# Editing a nanobody against an archaeal DUF552 domain-containing protein

Target, the DUF552 domain-containing protein: MEMRRSGGREVIVWKLRGKLDDDSALKFECMVLNSDYRGENILLDLRDLDEVTLMGRRSIDRVVRGARNMGASVEIIPPDSGSDAPYSILPYRKP

Starting nanobody, numbered sequentially like the target: QVQLQESGGGLVQAGGSLRLSCAASGSTRDIYAMGWYRQAPGKEREFVAGIVGRDNTDYADSVKGRFTISRDNAKNTVYLQMNSLKPEDTAVYYCAVRQIRGPGAVRVRFSDFDYWGQGTQVTVSS

Computed backbone of the complex, before any changes:
Amino acid sequence: MEMRRSGGREVIVWKLRGKLDDDSALKFECMVLNSDYRGENILLDLRDLDEVTLMGRRSIDRVVRGARNMGASVEIIPPDSGSDAPYSILPYRKP
Amino acid sequence: QVQLQESGGGLVQAGGSLRLSCAASGSTRDIYAMGWYRQAPGKEREFVAGIVGRDNTDYADSVKGRFTISRDNAKNTVYLQMNSLKPEDTAVYYCAVRQIRGPGAVRVRFSDFDYWGQGTQVTVSS
């Protein structure tokens, strides 16, 4: 079934799962930094992350900041928050 | 395993207003987008409005400025406020959702809903 579409807008959903450690954080950044996000709407879903290391947290921060600096809109669904909660970047911890 | 329950349809005079509701229940955690399609007799089903996440919205050109989609932040419930209704808005209105189950990056169009409800009739008399 083909439907007539208006607008044609897209949202990019980044759904992360499991452990965001030093190795997976590098892979996440490499995957993301190879794209142009100007004008994109991004929904970053962190609810299925089990563990986030310091480097993982910094990687999320760099990706979000980098995307926003390119002119993207980034909405974050944080761990342990319902849909009512303010979206926030995970707490930073020093080693 | 998602169940959709639409409500709020009915008969209204041209220029009037209706508010449609759609509550999703069951396996709702992976619902990223919700929205509305409509189908008038003898016509193809058409996209009306969609919402992704909390407030990323899009509308068909034919309803912009008259219809407003919104989402209950605490629930998987979507609303469609329909103002300044016209006879050409007469149709069955279907609630629809998009799920994304696996990890990764996925591009979702506002019209990319693959699961829908039974529909609710809206009739606008001239």

All structures and effects described here were computed, and none was confirmed by experiment.

## 1. p.Tyr32Ser and p.Gly104His

The binder's Tyr32, in CDR1, rested against target Val13, Lys15, Leu43 and Asp45, hydrogen-bonding to both charged residues. Gly104, in CDR3, paired its backbone with target Lys15. The mutant was of interest because predicted binding hardly moved, and the starting sequence remained the working design.

Ser32 only grazed target Leu43, while His104 kept the backbone bond. New backbone bonds from binder Arg29, Ile31 and Asp55 may have offset the missing ring.

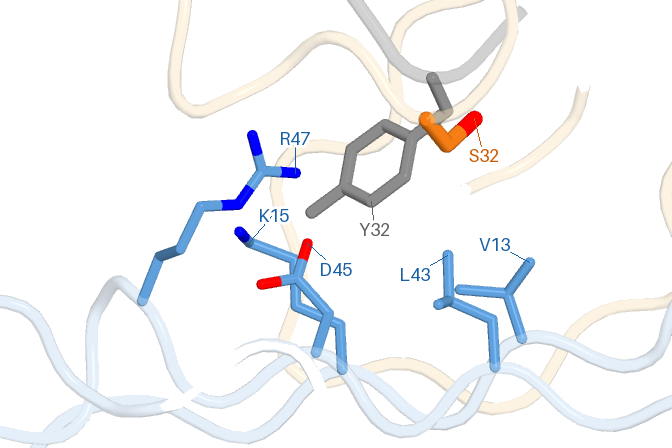
The p.Tyr32Ser edit near target Val13, Lys15, Leu43 and Asp45, with the old side chain gray, the new one orange and target residues blue. The close-ups each come from a single predicted structure, whose polar contacts are dashed; the discussion ignores those that don't recur across predictions.

## 2. p.Arg54Gly and p.Gly104Asp

Arg54, in CDR2, lay against target Glu75 and bonded to it through its own backbone, while Gly104 paired with target Lys15. Adding these edits was expected to weaken binding, and they were dropped.

The mutant could not be placed reliably on the target. Removing a positive charge beside Glu75 may have hurt, but neither edit was tested alone.

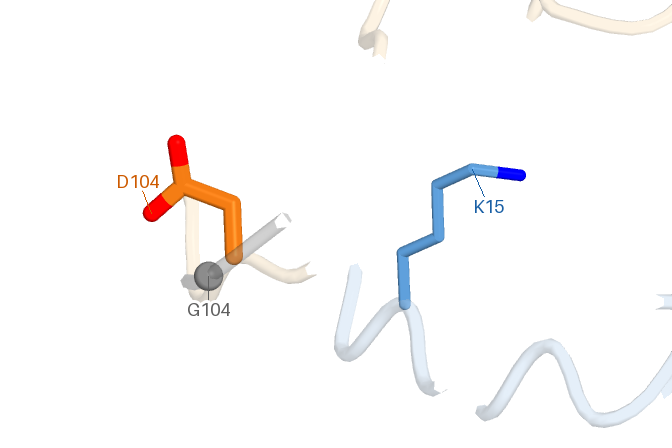
The p.Gly104Asp edit beside target Lys15.

## 3. p.Phe110Leu

Phe110, in CDR3, paired its backbone with target Arg9 and leaned on Arg9 and Val11. The model estimated that leucine boosted binding, so this mutant became the working design.

Leu110 kept those contacts and added target Glu10. Binder Asn56, Asp58 and Arg109 also gained contacts. A smaller, still hydrophobic side chain probably let the neighboring loops settle closer.

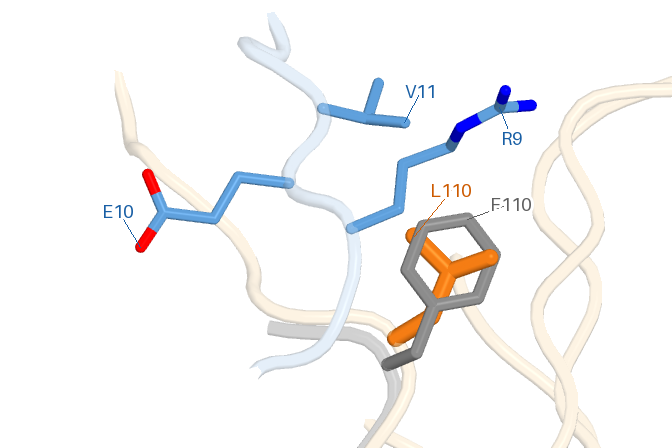
The p.Phe110Leu edit with target Arg9, Glu10 and Val11.

## 4. p.Pro103Trp and p.Arg107Gly

In CDR3, Pro103 touched target Arg17, while Arg107 lay against Glu10 and Ile12 and formed salt bridges with Glu10 and Glu40. The prediction was much weaker binding, and the pair was discarded.

Trp103 spread across target Lys15, Leu16, Arg17 and Asp48, but Gly107 kept only marginal contact. Lost salt bridges plausibly outweighed the added surface, although replacing the rigid proline could also have disturbed the loop.

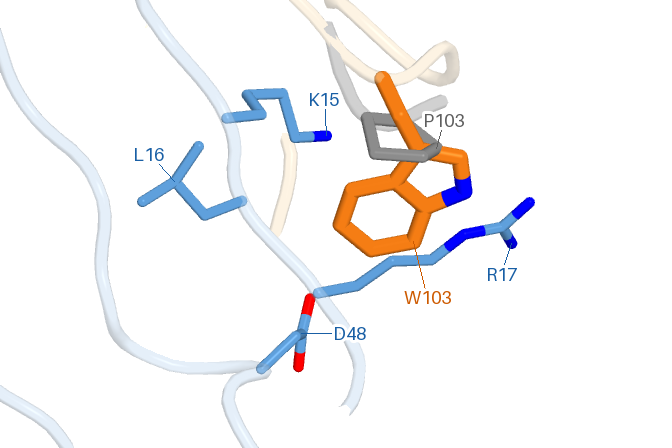
The p.Pro103Trp edit with target Lys15, Leu16, Arg17 and Asp48.

## 5. p.Asp30Leu and p.Asp55Asn

Asp30, in CDR1, formed a salt bridge with target Lys15, whereas Asp55, in CDR2, sat near the like charge of target Glu75. These edits proved roughly neutral for predicted binding and were not kept.

Both new residues made only glancing contact. Losing an attraction may have cancelled relieving a repulsion, or neither mattered much.

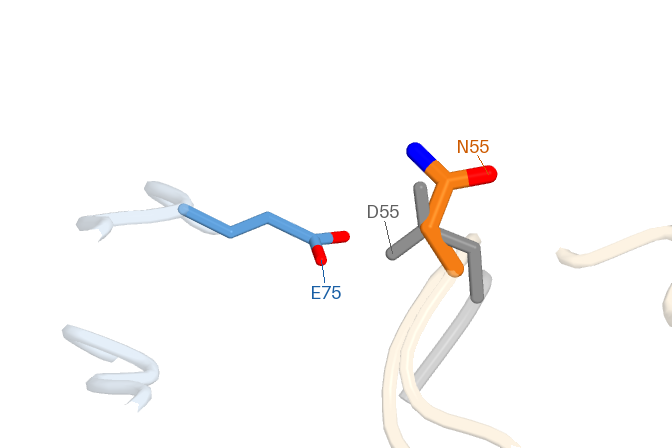
The p.Asp55Asn edit near target Glu75.

## 6. p.Leu110Arg

Leu110 touched target Arg9, Glu10 and Val11 and was backbone-bonded to Arg9. Introducing arginine was expected to weaken binding, so leucine stayed.

Arg110 held no lasting contact, and even the backbone bond disappeared. A positive side chain probably suited neither the nonpolar Val11 nor the positive Arg9, a setting that had accommodated both phenylalanine and leucine.

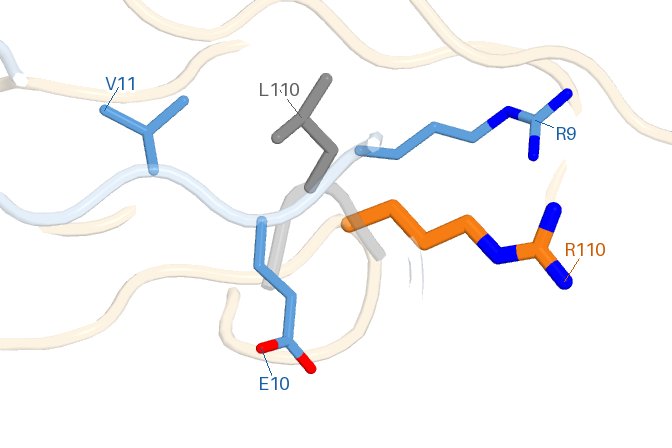
The p.Leu110Arg edit with target Arg9, Glu10 and Val11.

## 7. p.Gly102Arg

Gly102, in CDR3, only brushed target Lys15 and Arg17. The model estimated that arginine strengthened binding, and the edit entered the working design.

Arg102 was just as peripheral, so the contacts did not explain the gain. Replacing a flexible glycine may have steadied the loop.

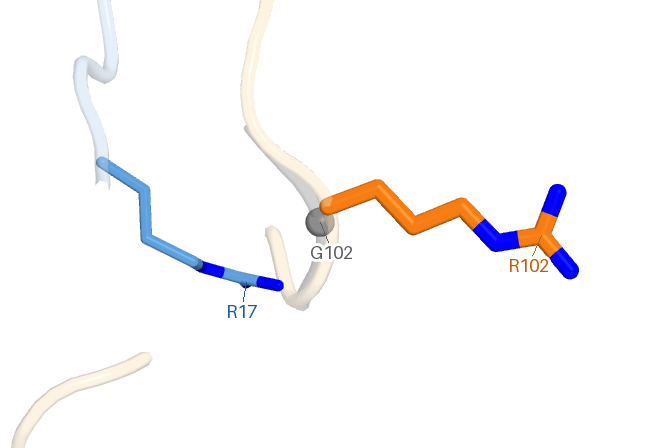
The p.Gly102Arg edit near target Arg17.

## 8. p.Ala105Ser and p.Ser111Asp

Both CDR3 residues made faint contact, Ala105 with target Val13 and Trp14, and Ser111 with target Arg5. The computed verdict was tighter binding, and both edits were carried forward.

Ser105 hydrogen-bonded to target Trp14 and touched Met31, while Asp111 formed a salt bridge with Arg5. Binder Arg109 exchanged its salt bridge to target Glu10 for a bond to the Arg5 backbone. Either new polar side chain could have supplied the gain.

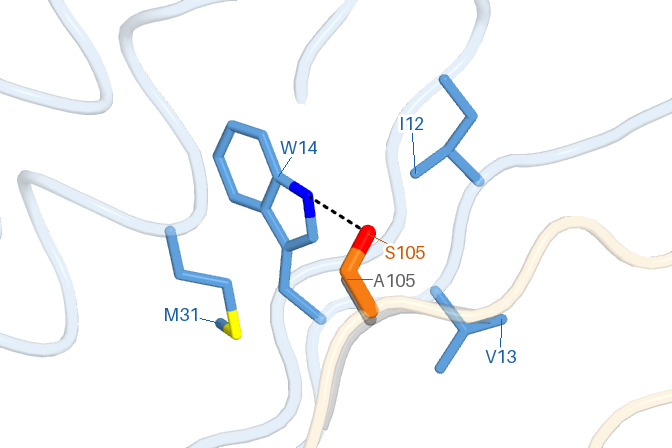
The p.Ala105Ser edit with target Val13, Trp14 and Met31.

## 9. p.Ile100Thr and p.Ser105Glu

Ile100, in CDR3, rested on target Val13 and Lys15, and Ser105 contacted target Trp14 and Met31. This pair impaired predicted binding and was set aside.

Glu105 reached target Ile12, Trp14 and Tyr37, hydrogen-bonding to both aromatic residues, but Thr100 had no stable partner. The cost may have come from uncovering Val13 or from placing a charge among largely nonpolar side chains.

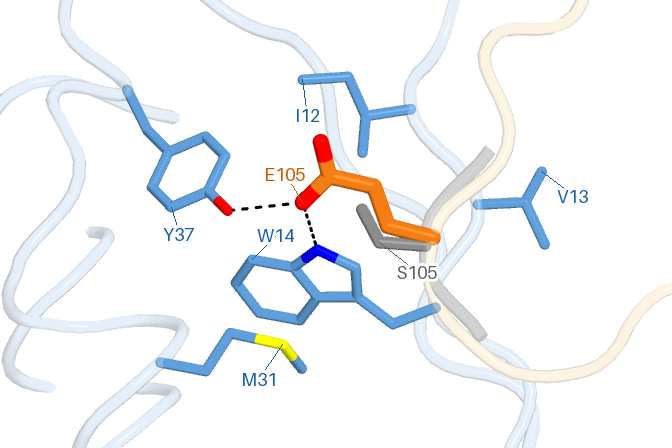
The p.Ser105Glu edit with target Ile12, Trp14, Met31 and Tyr37.

## 10. p.Tyr32Trp

Tyr32 lay against target Val13, Lys15 and Asp45, hydrogen-bonding to the last two. Substituting tryptophan was expected to make binding far weaker, so tyrosine was retained.

Trp32 touched the same residues plus Leu43 but made neither hydrogen bond. Serine had also lacked those bonds in mutant 1, with little net effect. The likelier problem was therefore a bulky ring crowding charged groups without satisfying them.

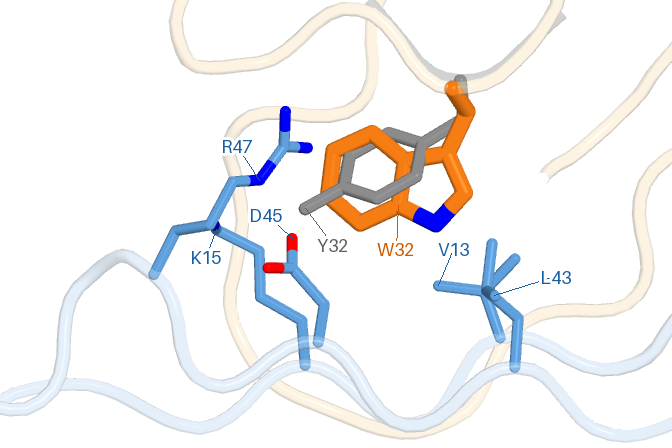
The p.Tyr32Trp edit with target Val13, Lys15, Leu43 and Asp45.

## 11. p.Val108Pro and p.Arg109Gly

In CDR3, Val108 paired its backbone with target Val11 and touched Val13. Arg109 contacted target Glu10 and the Arg5 backbone, close to the like charge of Arg4. The model estimated that the edits sharply diminished binding, and they were rejected.

No dependable arrangement of the complex emerged. Proline lacks a backbone amide hydrogen and glycine adds flexibility, so either could have disrupted the pairing of CDR3 with the target strand.

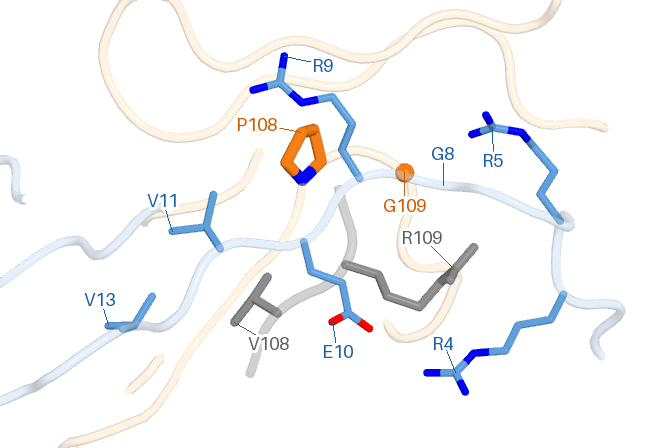
The p.Val108Pro and p.Arg109Gly edits laid onto the earlier design's pose, near target Arg5, Glu10, Val11 and Val13.

## 12. p.Asn56Val and p.Arg102Leu

Asn56, in CDR2, hydrogen-bonded to target Arg9 and touched Val11 and Asn41, while Arg102 skimmed target Lys15 and Arg17. The prediction was essentially no difference, and the working design stood.

Val56 kept both surface contacts without the hydrogen bond, and Leu102 remained peripheral. Unless the effects cancelled, this suggested that the earlier gain at position 102 did not require a positive charge.

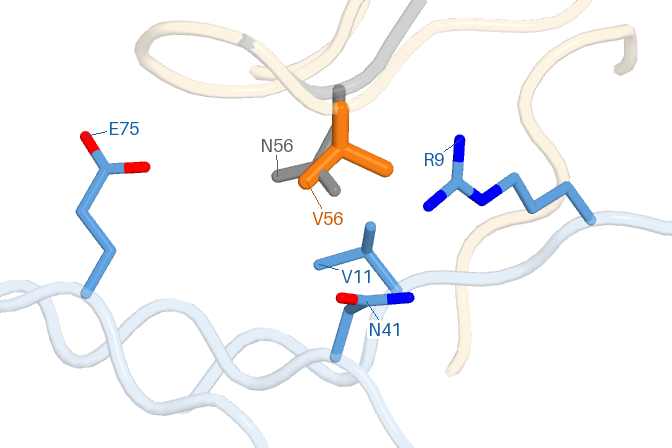
The p.Asn56Val edit with target Arg9, Val11 and Asn41.

## 13. p.Val52Leu and p.Val106Thr

Val52, in CDR2, touched target Val11, and Val106, in CDR3, paired its backbone with target Val13. Together the edits improved predicted binding, and both joined the working design.

Leu52 extended across target Val11, Val13 and Leu43, while Thr106 preserved the backbone bond. Fuller coverage of this hydrophobic patch was a plausible cause, although the threonine's share was not separated.

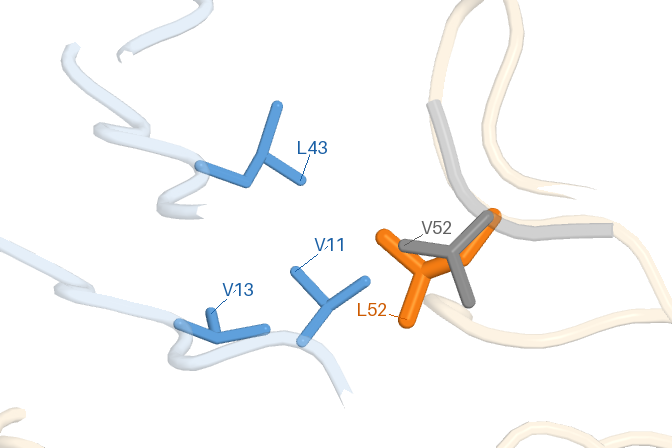
The p.Val52Leu edit with target Val11, Val13 and Leu43.

## 14. p.Arg54Phe and p.Arg107Asp

Arg54 made a backbone bond to target Glu75, and Arg107 bridged target Glu10 and Glu40 while lying against Ile12. Adding these edits was expected to weaken binding greatly, and neither was kept.

The binder's position became uncertain. Aspartate would have faced two glutamates, probably turning attraction into repulsion. However, both mutants lacking Arg54 had lost a reliable placement, so that edit may also have contributed.

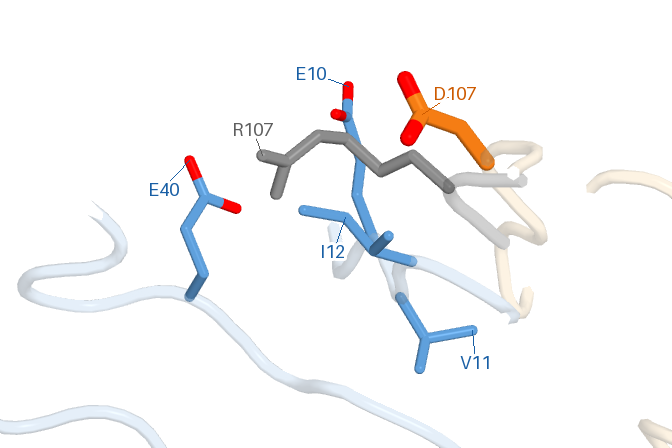
The p.Arg107Asp edit with target Glu10, Ile12 and Glu40.

## 15. p.Arg107Asn and p.Phe113Ser

Arg107 held its salt bridges to target Glu10 and Glu40, and Phe113, late in CDR3, touched target Met1. The model estimated a large loss of binding, so the working design was unchanged.

Asn107 retained only contact with Glu10, and Ser113 had no steady partner. The binder shifted, separating its Leu52 from target Leu43. A short, neutral amide apparently could not replace arginine, though the missing phenyl ring may have added to the loss.

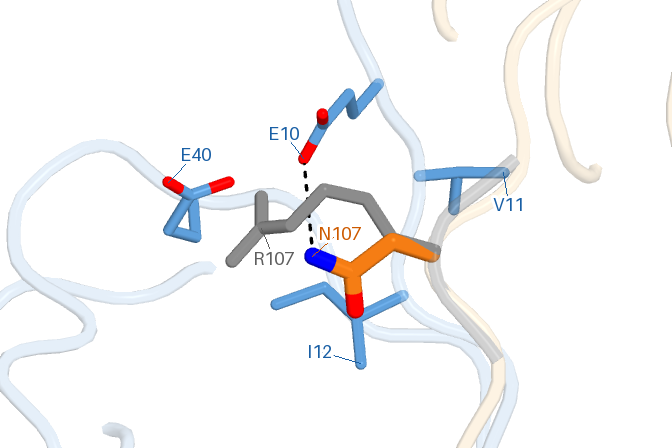
The p.Arg107Asn edit with target Glu10, Ile12 and Glu40.

## 16. p.Arg29Tyr and p.Asp112Glu

Arg29, in CDR1, formed salt bridges with target Asp48 and Asp80 and hydrogen-bonded to Arg47 despite their like charges. Asp112, in CDR3, had no lasting contact. Computed binding was about the same, and the edits were not adopted.

Tyr29 touched target Arg47 and Asp80, hydrogen-bonded to Asp80, and bonded through its backbone to Lys15 and Arg47. Glu112 formed a salt bridge with target Arg4. These gains and the relieved repulsion may have balanced the lost bridges.

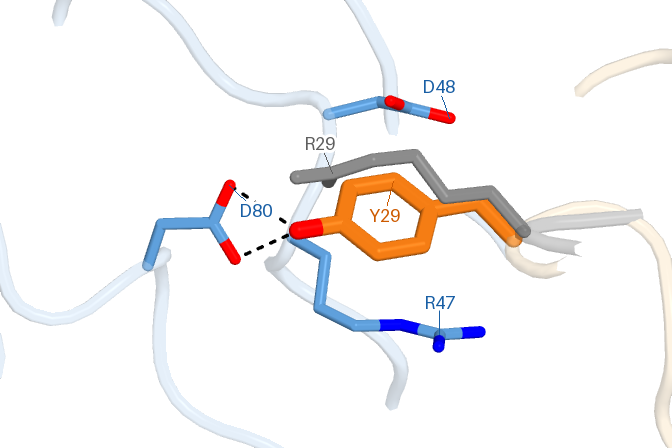
The p.Arg29Tyr edit with target Arg47, Asp48 and Asp80.

## 17. p.Thr57Arg and p.Arg107Tyr

Thr57, in CDR2, bonded through its backbone to target Arg9, and Arg107 contacted target Glu10, Ile12 and Glu40. The pair severely impaired predicted binding and was discarded.

Arg57 kept the backbone bond. Tyr107 still lay against Glu10 and Ile12 but formed no salt bridges, suggesting that bulk could not substitute for charge. Binder Phe47 and Asp58 also lost contact with target Arg5, so the damage was not purely local.

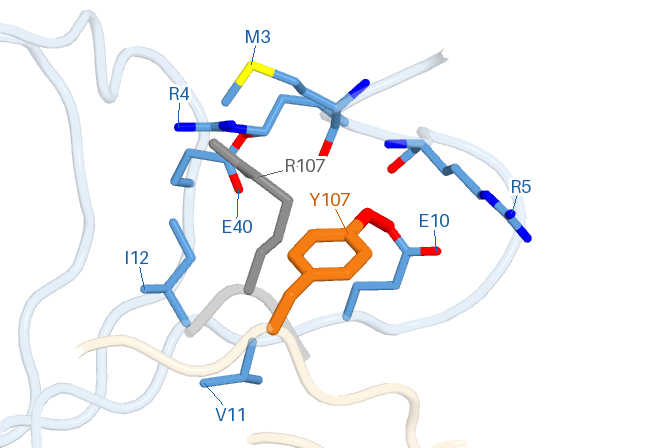
The p.Arg107Tyr edit with target Arg5, Glu10, Ile12 and Glu40.

## 18. p.Asp111Ser

Asp111 rested against target Arg5 and formed a salt bridge with it. Restoring serine was expected to make little difference to binding, and aspartate stayed.

Ser111 made no stable contact, and the binder's framework Phe47 also lost touch with Arg5. The bridge thus appeared dispensable, pointing to p.Ala105Ser as the likelier source of the gain in mutant 8, although the background had since changed.

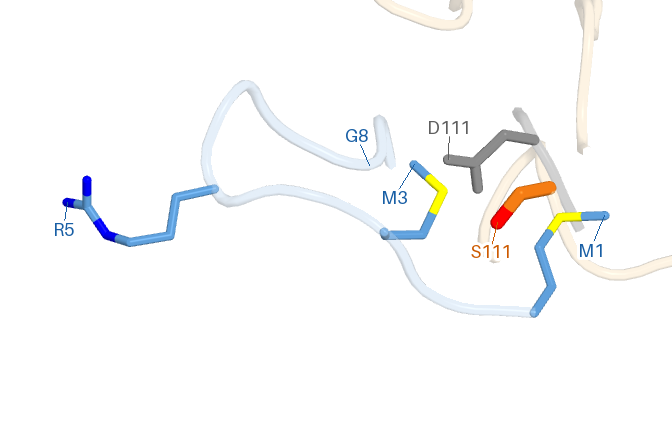
The p.Asp111Ser edit near target Met1, Met3 and Arg5.

## What the target favored

The best design was mutant 13, which carried p.Val52Leu, p.Gly102Arg, p.Ala105Ser, p.Val106Thr, p.Phe110Leu and p.Ser111Asp. It was predicted to bind far better than the starting nanobody, with a confidently modelled interface.

Final sequence: QVQLQESGGGLVQAGGSLRLSCAASGSTRDIYAMGWYRQAPGKEREFVAGILGRDNTDYADSVKGRFTISRDNAKNTVYLQMNSLKPEDTAVYYCAVRQIRRPGSTRVRLDDFDYWGQGTQVTVSS

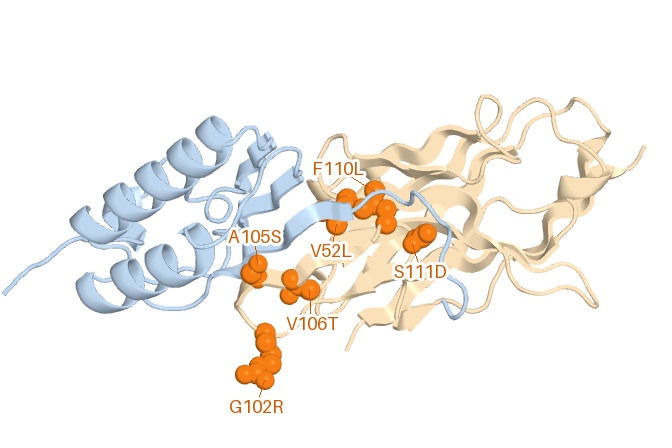
The final complex, with the target pale blue, the binder pale orange and side chains that differ from the start as orange spheres.

The predictions favored a CDR3 running alongside the target strand, with the backbones of binder positions 104, 106, 108 and 110 bonded to target Lys15, Val13, Val11 and Arg9. Around target Val11, Val13 and Leu43, they favored medium-sized hydrophobic side chains: the binder's Leu52, Ile100 and Leu110. They also favored tyrosine over tryptophan at binder position 32, and a small hydroxyl group at 105 facing target Trp14.

Among the charged contacts, binder Arg107 against target Glu10 and Glu40 appeared most important. Every mutant that replaced it fared far worse in the predictions, although each carried a second edit. Salt bridges from binder positions 29, 30 and 111 seemed more expendable, and position 102 accepted arginine or leucine.

The predictions argued against tryptophan at 32, arginine at 110 and any tested replacement of Arg107. Less directly, they discouraged losing Arg54, placing proline and glycine at 108 and 109, and combining threonine at 100 with glutamate at 105.